# Shaping a minibinder against a DUF192 protein

The starting design is an 82-residue minibinder of helices and loops, set against a DUF192 domain-containing protein from Candidatus Colwellbacteria. All structures and outcomes here are computed predictions, untested by experiment.

Target sequence: MKEIELYLKNRRLTVELADTLPRKAKGLMFRKKLESGKGMLFVFKKNQSIPIWMFGMRIPIDIIWINSAKEVVHIERDVEPCTSMHCPIMKSQTPSQYVLEVNAGLSNELGLTINELVSFNLI

Starting binder: SPMMFIPEIIQENGDDPELQKKLEELFKKYMGEPGEHIFPEDDDDAESPEFLAFFREFAEIVADFLRENGLPIPEEIEEYMQ

Predicted starting complex, target first:
Amino acid sequence: MKEIELYLKNRRLTVELADTLPRKAKGLMFRKKLESGKGMLFVFKKNQSIPIWMFGMRIPIDIIWINSAKEVVHIERDVEPCTSMHCPIMKSQTPSQYVLEVNAGLSNELGLTINELVSFNLI
Amino acid sequence: SPMMFIPEIIQENGDDPELQKKLEELFKKYMGEPGEHIFPEDDDDAESPEFLAFFREFAEIVADFLRENGLPIPEEIEEYMQ
Repeated sequence: MKEIELYLKNRRLTVELADTLPRKAKGLMFRKKLESGKGMLFVFKKNQSIPIWMFGMRIPIDIIWINSAKEVVHIERDVEPCTSMHCPIMKSQTPSQYVLEVNAGLSNELGLTINELVSFNLI
Repeated sequence: SPMMFIPEIIQENGDDPELQKKLEELFKKYMGEPGEHIFPEDDDDAESPEFLAFFREFAEIVADFLRENGLPIPEEIEEYMQ
């Protein structure tokens, strides 16, 4: 699995890249834990509406939508897993090109807010 | 997880009893009852044969439904199935 370093404010994370359709579809589904300092970055070809649901998740997470300029445009905090096909769908009203998923509580711990820059380089 | 427009397609068309039946049968086949998961643990799994089979069937069910109803198939799904 391809991983990159990403800085969320002054916190360094090592994130898995989800840049193929099956990998994005699976995401963090079925995982029993996400280690401290780990996460997943979903990469899309263009700025667009990216709907997210928690179907198949086993852990709560924070979900962070990031636009093509690498700015945070929307945050869902402490999102709970969902076990039915009728899961709530979350999305940003502002277009995004990336979604970052991290352990629940991290965005609050960092005081993360809209318009923060996220630092990472795709190779 | 971002299954592209698939969650919205399910929400907008969840009333269709044939679509519901096919998806429920698929999910039961691969996931079992709530709390029962047959996929491998996450650390060996990026593109496990079991998940790829599940996702292929899922995409086929959704694509067939969209075609049958004259609805557009999202580009990324169409490319994946080619």

The binder's N-terminal tail lies among target Phe42, Phe44, Ile52 and Trp53. Its first two helices reach target Ile89 and Met85, a long acidic loop passes target Phe30 and nearby basic residues, and helices 3 and 4 rest on the target helix spanning Leu21 to Lys26. Each step makes substitutions in the best design so far, called the reference.

## Step 1: E8Q and F51P

Binder Glu8, in helix 1, touches target Pro51 and forms a salt bridge with target Lys91. Binder Phe51, in helix 3, covers target Pro22, Ala25 and Lys26. Following E8Q and F51P, the target is predicted to be bound far worse, so the starting design remains the reference.

The variant cannot be placed reliably on the target. Proline probably disturbs helix 3 while removing an aromatic surface, though the lost charge may also matter.

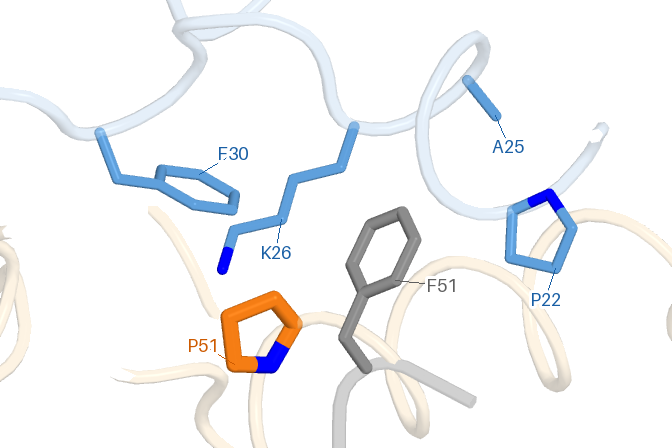
F51P beside target Pro22, Ala25, Lys26 and Phe30, with the old side chain gray, the new one orange and target residues blue. Only one of the repeated predictions is pictured each time, with dashes for its possible hydrogen bonds; only those that persist from model to model count as bonds in the text.

## Step 2: M3Y and F51W

Met3, in the binder's tail, touches target Ala25 and Trp53, while binder Phe51 lies on the target helix. With M3Y and F51W, the binder is expected to bind more avidly, and it becomes the reference.

Tyr3 only grazes target Ala25 and Pro51. Trp51 hydrogen-bonds to the backbone of target Pro22 and extends to Met29 and Phe30. The indole's larger surface and NH donor plausibly help, although the substitutions arrive together.

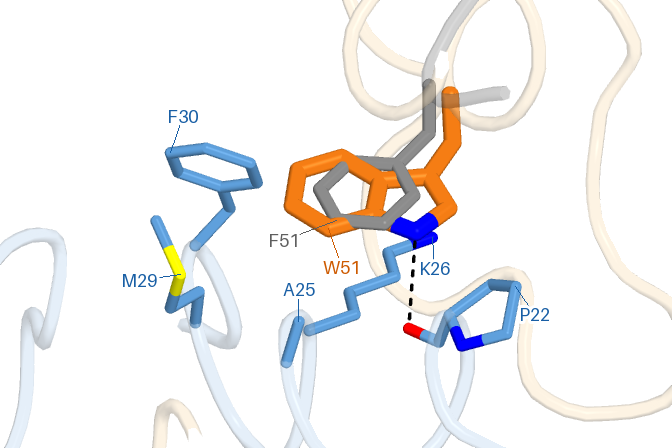
F51W with target Pro22, Ala25, Lys26, Met29 and Phe30.

## Step 3: F39L and F55L

Binder Phe39, in the long loop, rests on target Phe30. Binder Phe55, in helix 3, meets target Leu21, Pro22 and Ala25. With leucine at both positions, the predicted grip neither tightens nor loosens, and the reference stays.

Leu39 still touches target Phe30, and Leu55 keeps target Pro22 and Ala25 while losing Leu21. An aliphatic side chain apparently suffices at these sites.

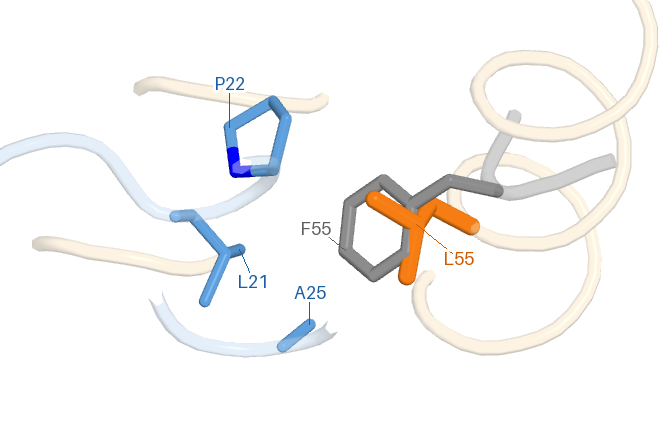
F55L facing target Leu21, Pro22 and Ala25.

## Step 4: S1G and D44M

In the reference, binder Ser1 makes a backbone hydrogen bond to target Glu101, and Asp44, in the long loop, touches target Arg31. The computed consequence of S1G and D44M for complex formation is a gain, and both are carried forward.

Gly1 keeps that bond. Met44 lies against target Phe30, and its backbone hydrogen-bonds to target Lys26. Glycine may let the tail settle while methionine adds nonpolar contact, but their contributions cannot be separated.

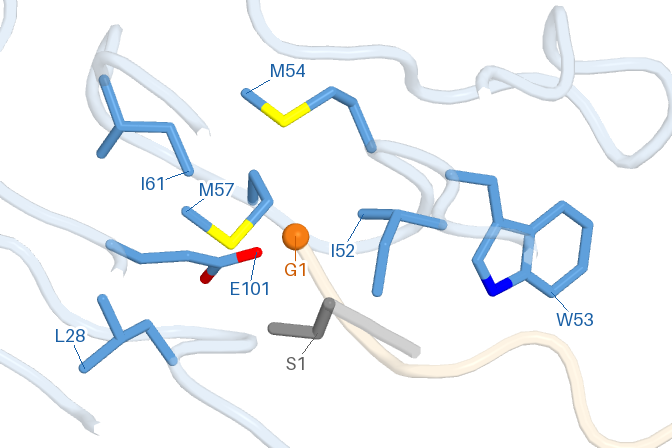
S1G among target Leu28, Trp53, Met54, Met57 and Glu101.

## Step 5: P2Y and Y3E

Binder Pro2 sits among target Lys26, Met29, Trp53, Met54 and Met57. Binder Tyr3 now nestles against target Leu21, Lys24, Phe42, Phe44, Ile50 and Pro51. Swap in P2Y and Y3E, and predicted binding ends up weaker, so neither is kept.

Tyr2 touches target Ala25, Met29 and Trp53, Glu3 retains only target Leu21, and the backbone hydrogen bonds from binder positions 2 to 4 disappear. A carboxylate probably suits this largely nonpolar pocket poorly.

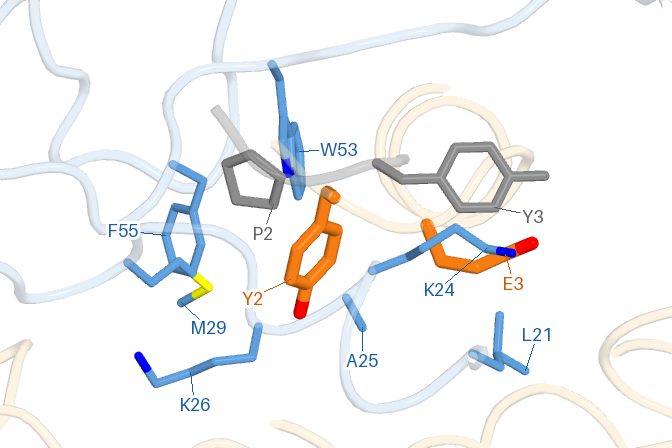
P2Y and Y3E near target Leu21, Ala25, Met29 and Trp53.

## Step 6: F5R and F55W

Phe5, in the binder's tail, touches target Ala25, and binder Phe55 covers target Leu21, Pro22 and Ala25. After F5R and F55W, the target is expected to be bound far worse than by the reference, which stands.

Arg5 finds no lasting partner, and Trp55 keeps only target Ala25. Either the charge or the extra bulk could spoil the fit against this nonpolar helix face.

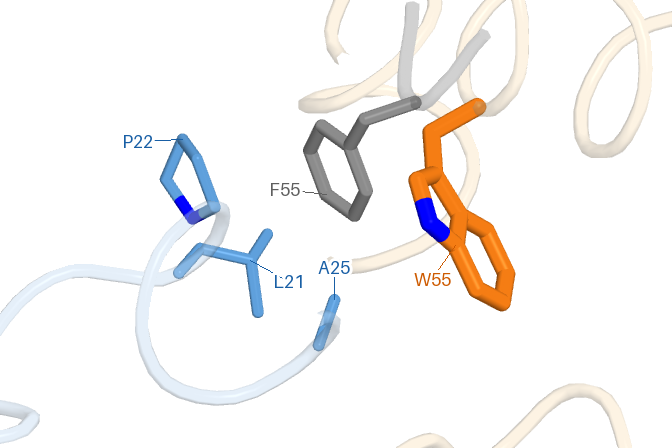
F55W beside target Leu21, Pro22 and Ala25.

## Step 7: F27I and L52T

Binder Phe27, in helix 2, contacts target Phe55 and Met85, while binder Leu52, in helix 3, leans on target Pro22. The binder with F27I and L52T is predicted to bind much less avidly and is set aside.

Ile27 no longer reaches target Met85, and Thr52 makes no persistent contact. Shorter side chains seem to leave both patches less well covered.

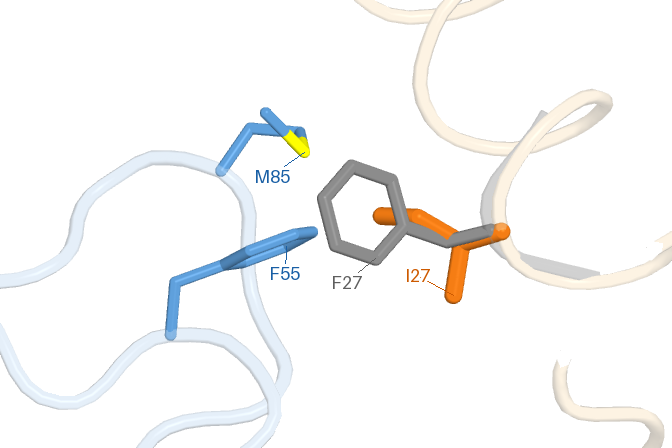
F27I with target Phe55 and Met85, the old binder overlaid on the new pose.

## Step 8: P2K

Binder Pro2 fits against target Lys26, Met29, Met54 and Met57 and pairs its backbone with that of target Trp53. With P2K, the modelled grip loosens, so proline stays.

Lys2 preserves the backbone bond and touches target Ala25, Met29, Trp53 and Phe55, but leaves Met54 and Met57. Tyrosine also loses these methionines in step 5, suggesting that the compact proline ring fits where larger side chains do not.

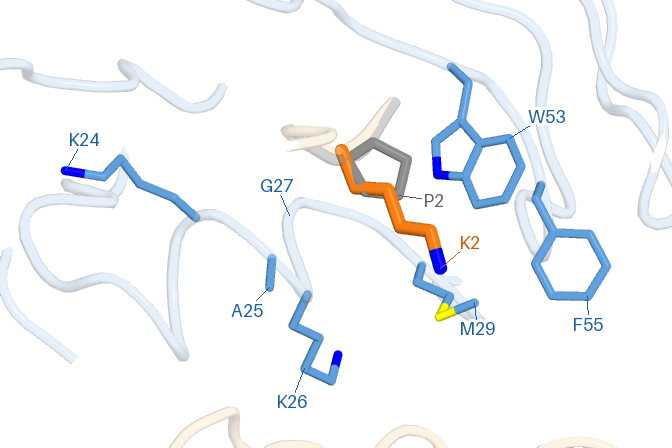
P2K among target Ala25, Met29, Trp53 and Phe55.

## Step 9: E47F

Glu47, in the binder's long loop, forms a salt bridge with target Arg23. For complex formation, E47F brings a predicted loss, and the reference is unchanged.

Phe47 lies against the same arginine, and binder Ala46 loses touch with target Lys26. Contact with a ring is probably a poor exchange for a complementary charge.

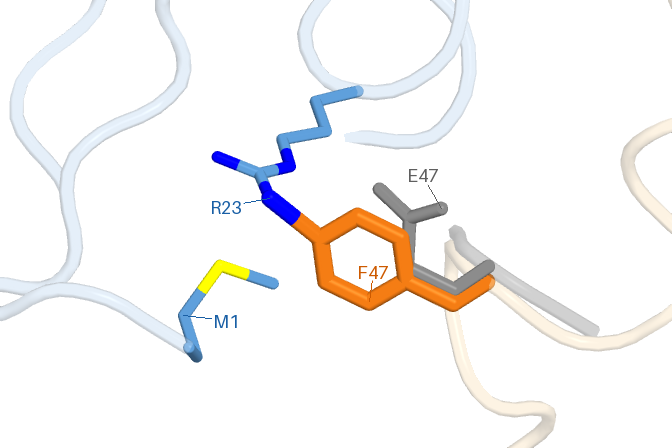
E47F near target Met1 and Arg23.

## Step 10: Y3W and E47Y

Binder Tyr3 occupies the pocket lined by target Phe42, Phe44 and Ile50, while binder Glu47 pairs with target Arg23. Introduce Y3W and E47Y, and the modelled binder ends up far weaker. Both are dropped.

Trp3 keeps its backbone bond to target Lys24 but loses Phe42 and Ile50. Tyr47 hydrogen-bonds to target Thr20 and touches Pro22 and Arg23, while binder Phe55 leaves target Pro22. The new contacts apparently cannot repay the lost salt bridge and packing.

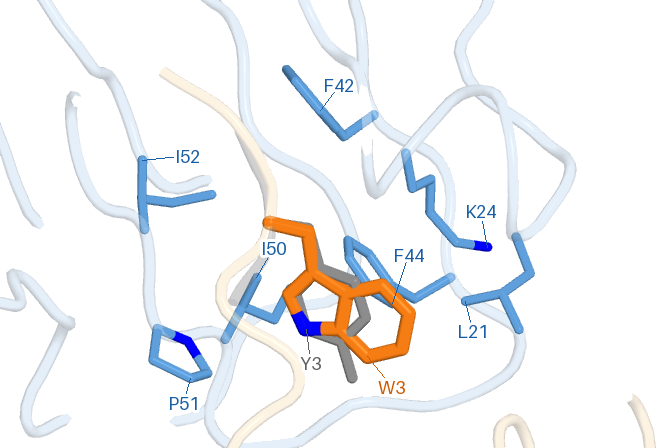
Y3W among target Leu21, Lys24, Phe42, Phe44, Ile50 and Pro51.

## Step 11: G1W

Binder Gly1 hydrogen-bonds through its backbone to target Glu101. Following G1W, the target is predicted to be bound less well, and glycine is retained.

The binder shifts, with Trp1 lying on target Ala25, Met29 and Phe55, and binder Pro2 losing its backbone bond to target Trp53. There is probably too little room for an indole where the chain originally begins.

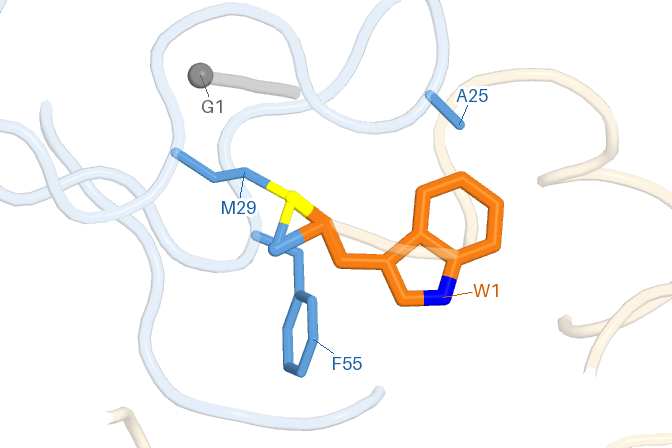
G1W with target Ala25, Met29 and Phe55, the old binder overlaid on the new pose.

## Step 12: Y3M and W51F

Binder Tyr3 fills the pocket at target Phe42 and Phe44, and binder Trp51 spans target Pro22 to Phe30. With Y3M and W51F restoring the starting residues, the binder is expected to bind far less avidly. The reference stands.

Met3 merely brushes target Lys24, Ala25 and Pro51, and Phe51 touches only target Pro22 and Lys26. The tail also loses its backbone bonds to target Pro51 and Trp53, so tyrosine may help hold it in register.

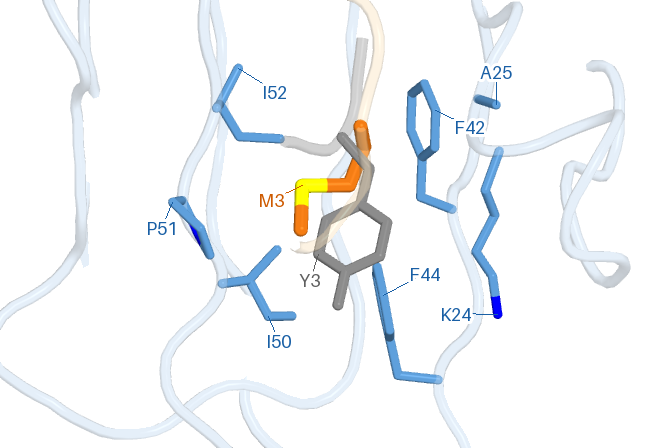
Y3M near target Lys24, Ala25, Phe42, Phe44 and Pro51.

## Step 13: W51F

Binder Trp51 hydrogen-bonds to the backbone of target Pro22 and contacts Ala25, Lys26, Met29 and Phe30. With W51F alone, the predicted grip loosens, so tryptophan stays.

Phe51 touches target Pro22 and Lys26 but lacks the indole's donor and reach, which likely explains the decline. The loss is smaller than in step 12, implying that binder Tyr3 makes its own contribution.

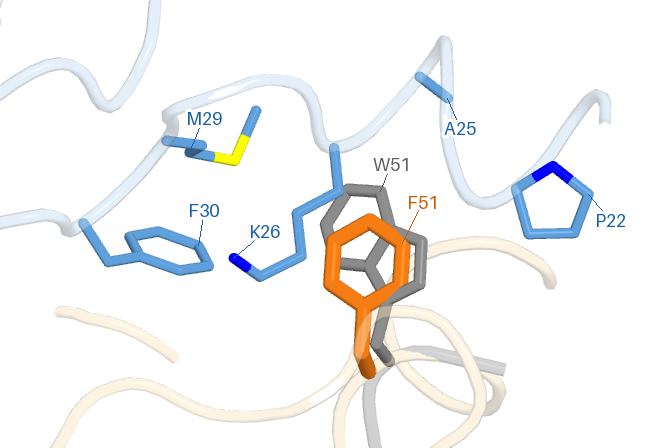
W51F beside target Pro22, Ala25, Lys26, Met29 and Phe30.

## Step 14: G1N and Y3I

Binder Gly1 bonds to target Glu101, and binder Tyr3, seated in its pocket, bonds to the backbone of target Lys24. The computed effect of G1N and Y3I on complex formation is a loss, and neither is adopted.

The pose changes. Asn1 hydrogen-bonds to the target backbone at Leu28, Trp53 and Phe55, binder Pro2 moves onto target Phe42 and Phe44, and Ile3 touches only target Ala25. The tail appears to slip into a less favorable register despite its new bonds.

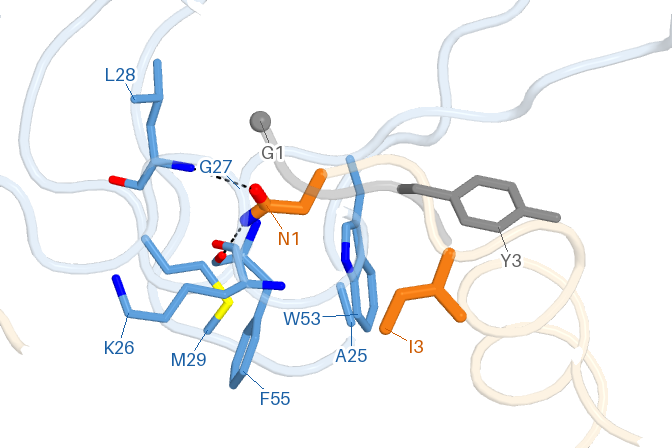
G1N and Y3I near target Ala25, Leu28, Met29, Trp53 and Phe55.

## Step 15: F39N and F55Y

Binder Phe39 contacts target Phe30, and binder Phe55 sits on target Leu21, Pro22 and Ala25. Swap in F39N and F55Y, and predicted binding becomes much weaker, leaving the reference in place.

Asn39 trades target Phe30 for a hydrogen bond to Arg58. Tyr55 keeps target Leu21 and Ala25 but loses Pro22. Both substitutions add polarity at nonpolar contacts, and either could be responsible.

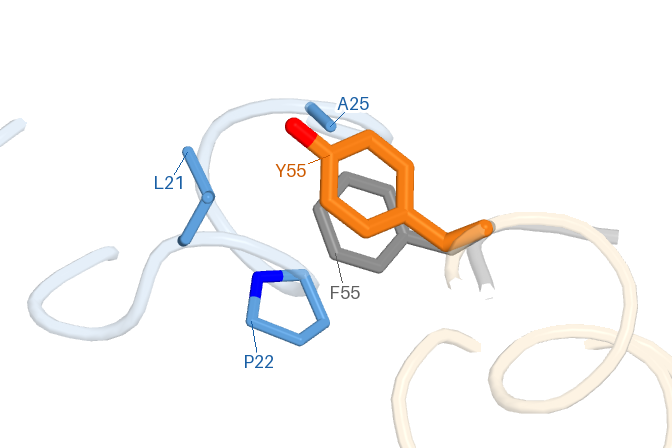
F55Y facing target Leu21, Pro22 and Ala25.

## Step 16: L52M and F55Y

Binder Leu52 and Phe55 lie a helical turn apart, and both touch target Pro22. Following L52M and F55Y, the target is expected to be bound far worse, so the pair is discarded.

Met52 maintains its contact, whereas Tyr55 again loses target Pro22. The repetition suggests that the added hydroxyl is poorly accommodated, although F55Y has not been tested alone.

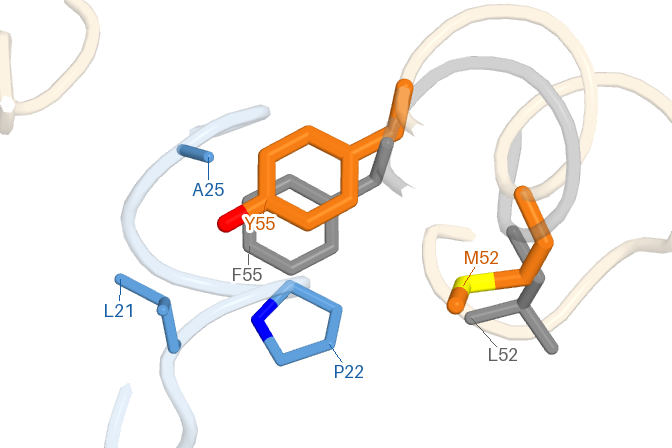
F55Y and L52M with target Leu21, Pro22 and Ala25.

## Step 17: M4D and F27K

Binder Met4 pairs its backbone with target Pro51 and also touches Trp53 and Ile89. Binder Phe27 covers target Phe55 and Met85. The binder with M4D and F27K is predicted to bind less avidly and is not kept.

Asp4 retains the same partners, but Lys27 has no stable contact, and binder Met31 loses target Phe55. Uncovering that patch is a plausible cause, though aspartate among nonpolar neighbors may also carry a cost.

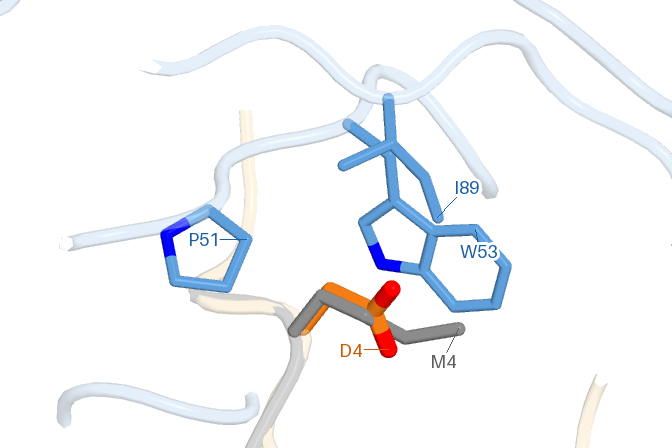
M4D beside target Pro51, Trp53 and Ile89.

## Step 18: P7A

Binder Pro7, in helix 1, has no lasting target contact in the reference. With P7A, the predicted grip tightens, and this variant becomes the reference.

Ala7 settles against target Pro51 and Ile89. Elsewhere, binder Phe5 gains target Leu21, while binder Glu8 loses its salt bridge to target Lys91. A small, helix-favoring residue may let this segment sit more snugly.

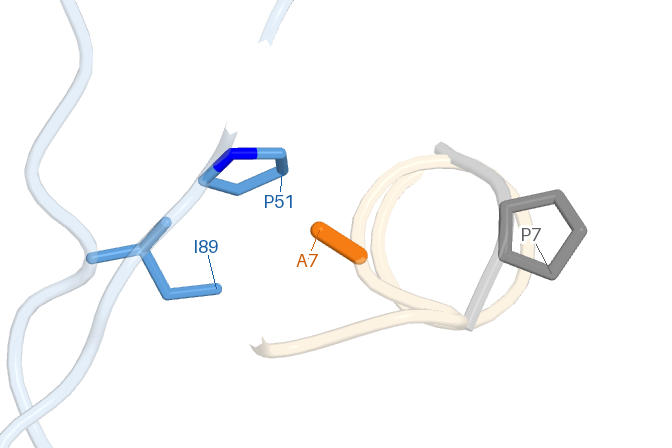
P7A with target Pro51 and Ile89, the old binder overlaid on the new pose.

## The final design and what the target wants

The best design carries S1G, M3Y, P7A, D44M and F51W. It is predicted to bind far better than the starting design, with a confidently modelled interface.

Final binder: GPYMFIAEIIQENGDDPELQKKLEELFKKYMGEPGEHIFPEDDMDAESPEWLAFFREFAEIVADFLRENGLPIPEEIEEYMQ

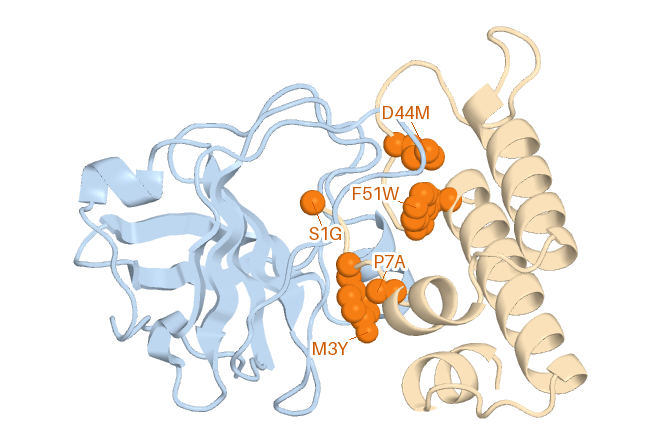
The whole final complex, with the target pale blue, the binder pale orange and side chains that differ from the start as orange spheres.

The predictions favor a binder tail whose backbone hydrogen-bonds to target Glu101, Trp53, Lys24 and Pro51. That tail does best with glycine at position 1, compact proline at 2, and tyrosine at 3 against target Phe44 and Ile50. Nonpolar Met4 and Phe5 follow, then a small alanine at 7.

Against the target helix, they favor binder Trp51 for its reach and hydrogen bond, with nonpolar side chains at 52 and 55 covering target Pro22. Elsewhere they favor binder Phe27 on target Phe55 and Met85, nonpolar residues at 39 and 44 around target Phe30, and glutamate at 47 opposite target Arg23. Leucine appears tolerated at 39 and 55.

The predictions argue against bulk at binder positions 1 and 2 and aromatic rings at 47. On the less certain evidence of paired substitutions, they also discourage replacing Tyr3, adding charge at 4, 5 or 27, shortening 27 or 52, and placing proline at 51 or tyrosine or tryptophan at 55.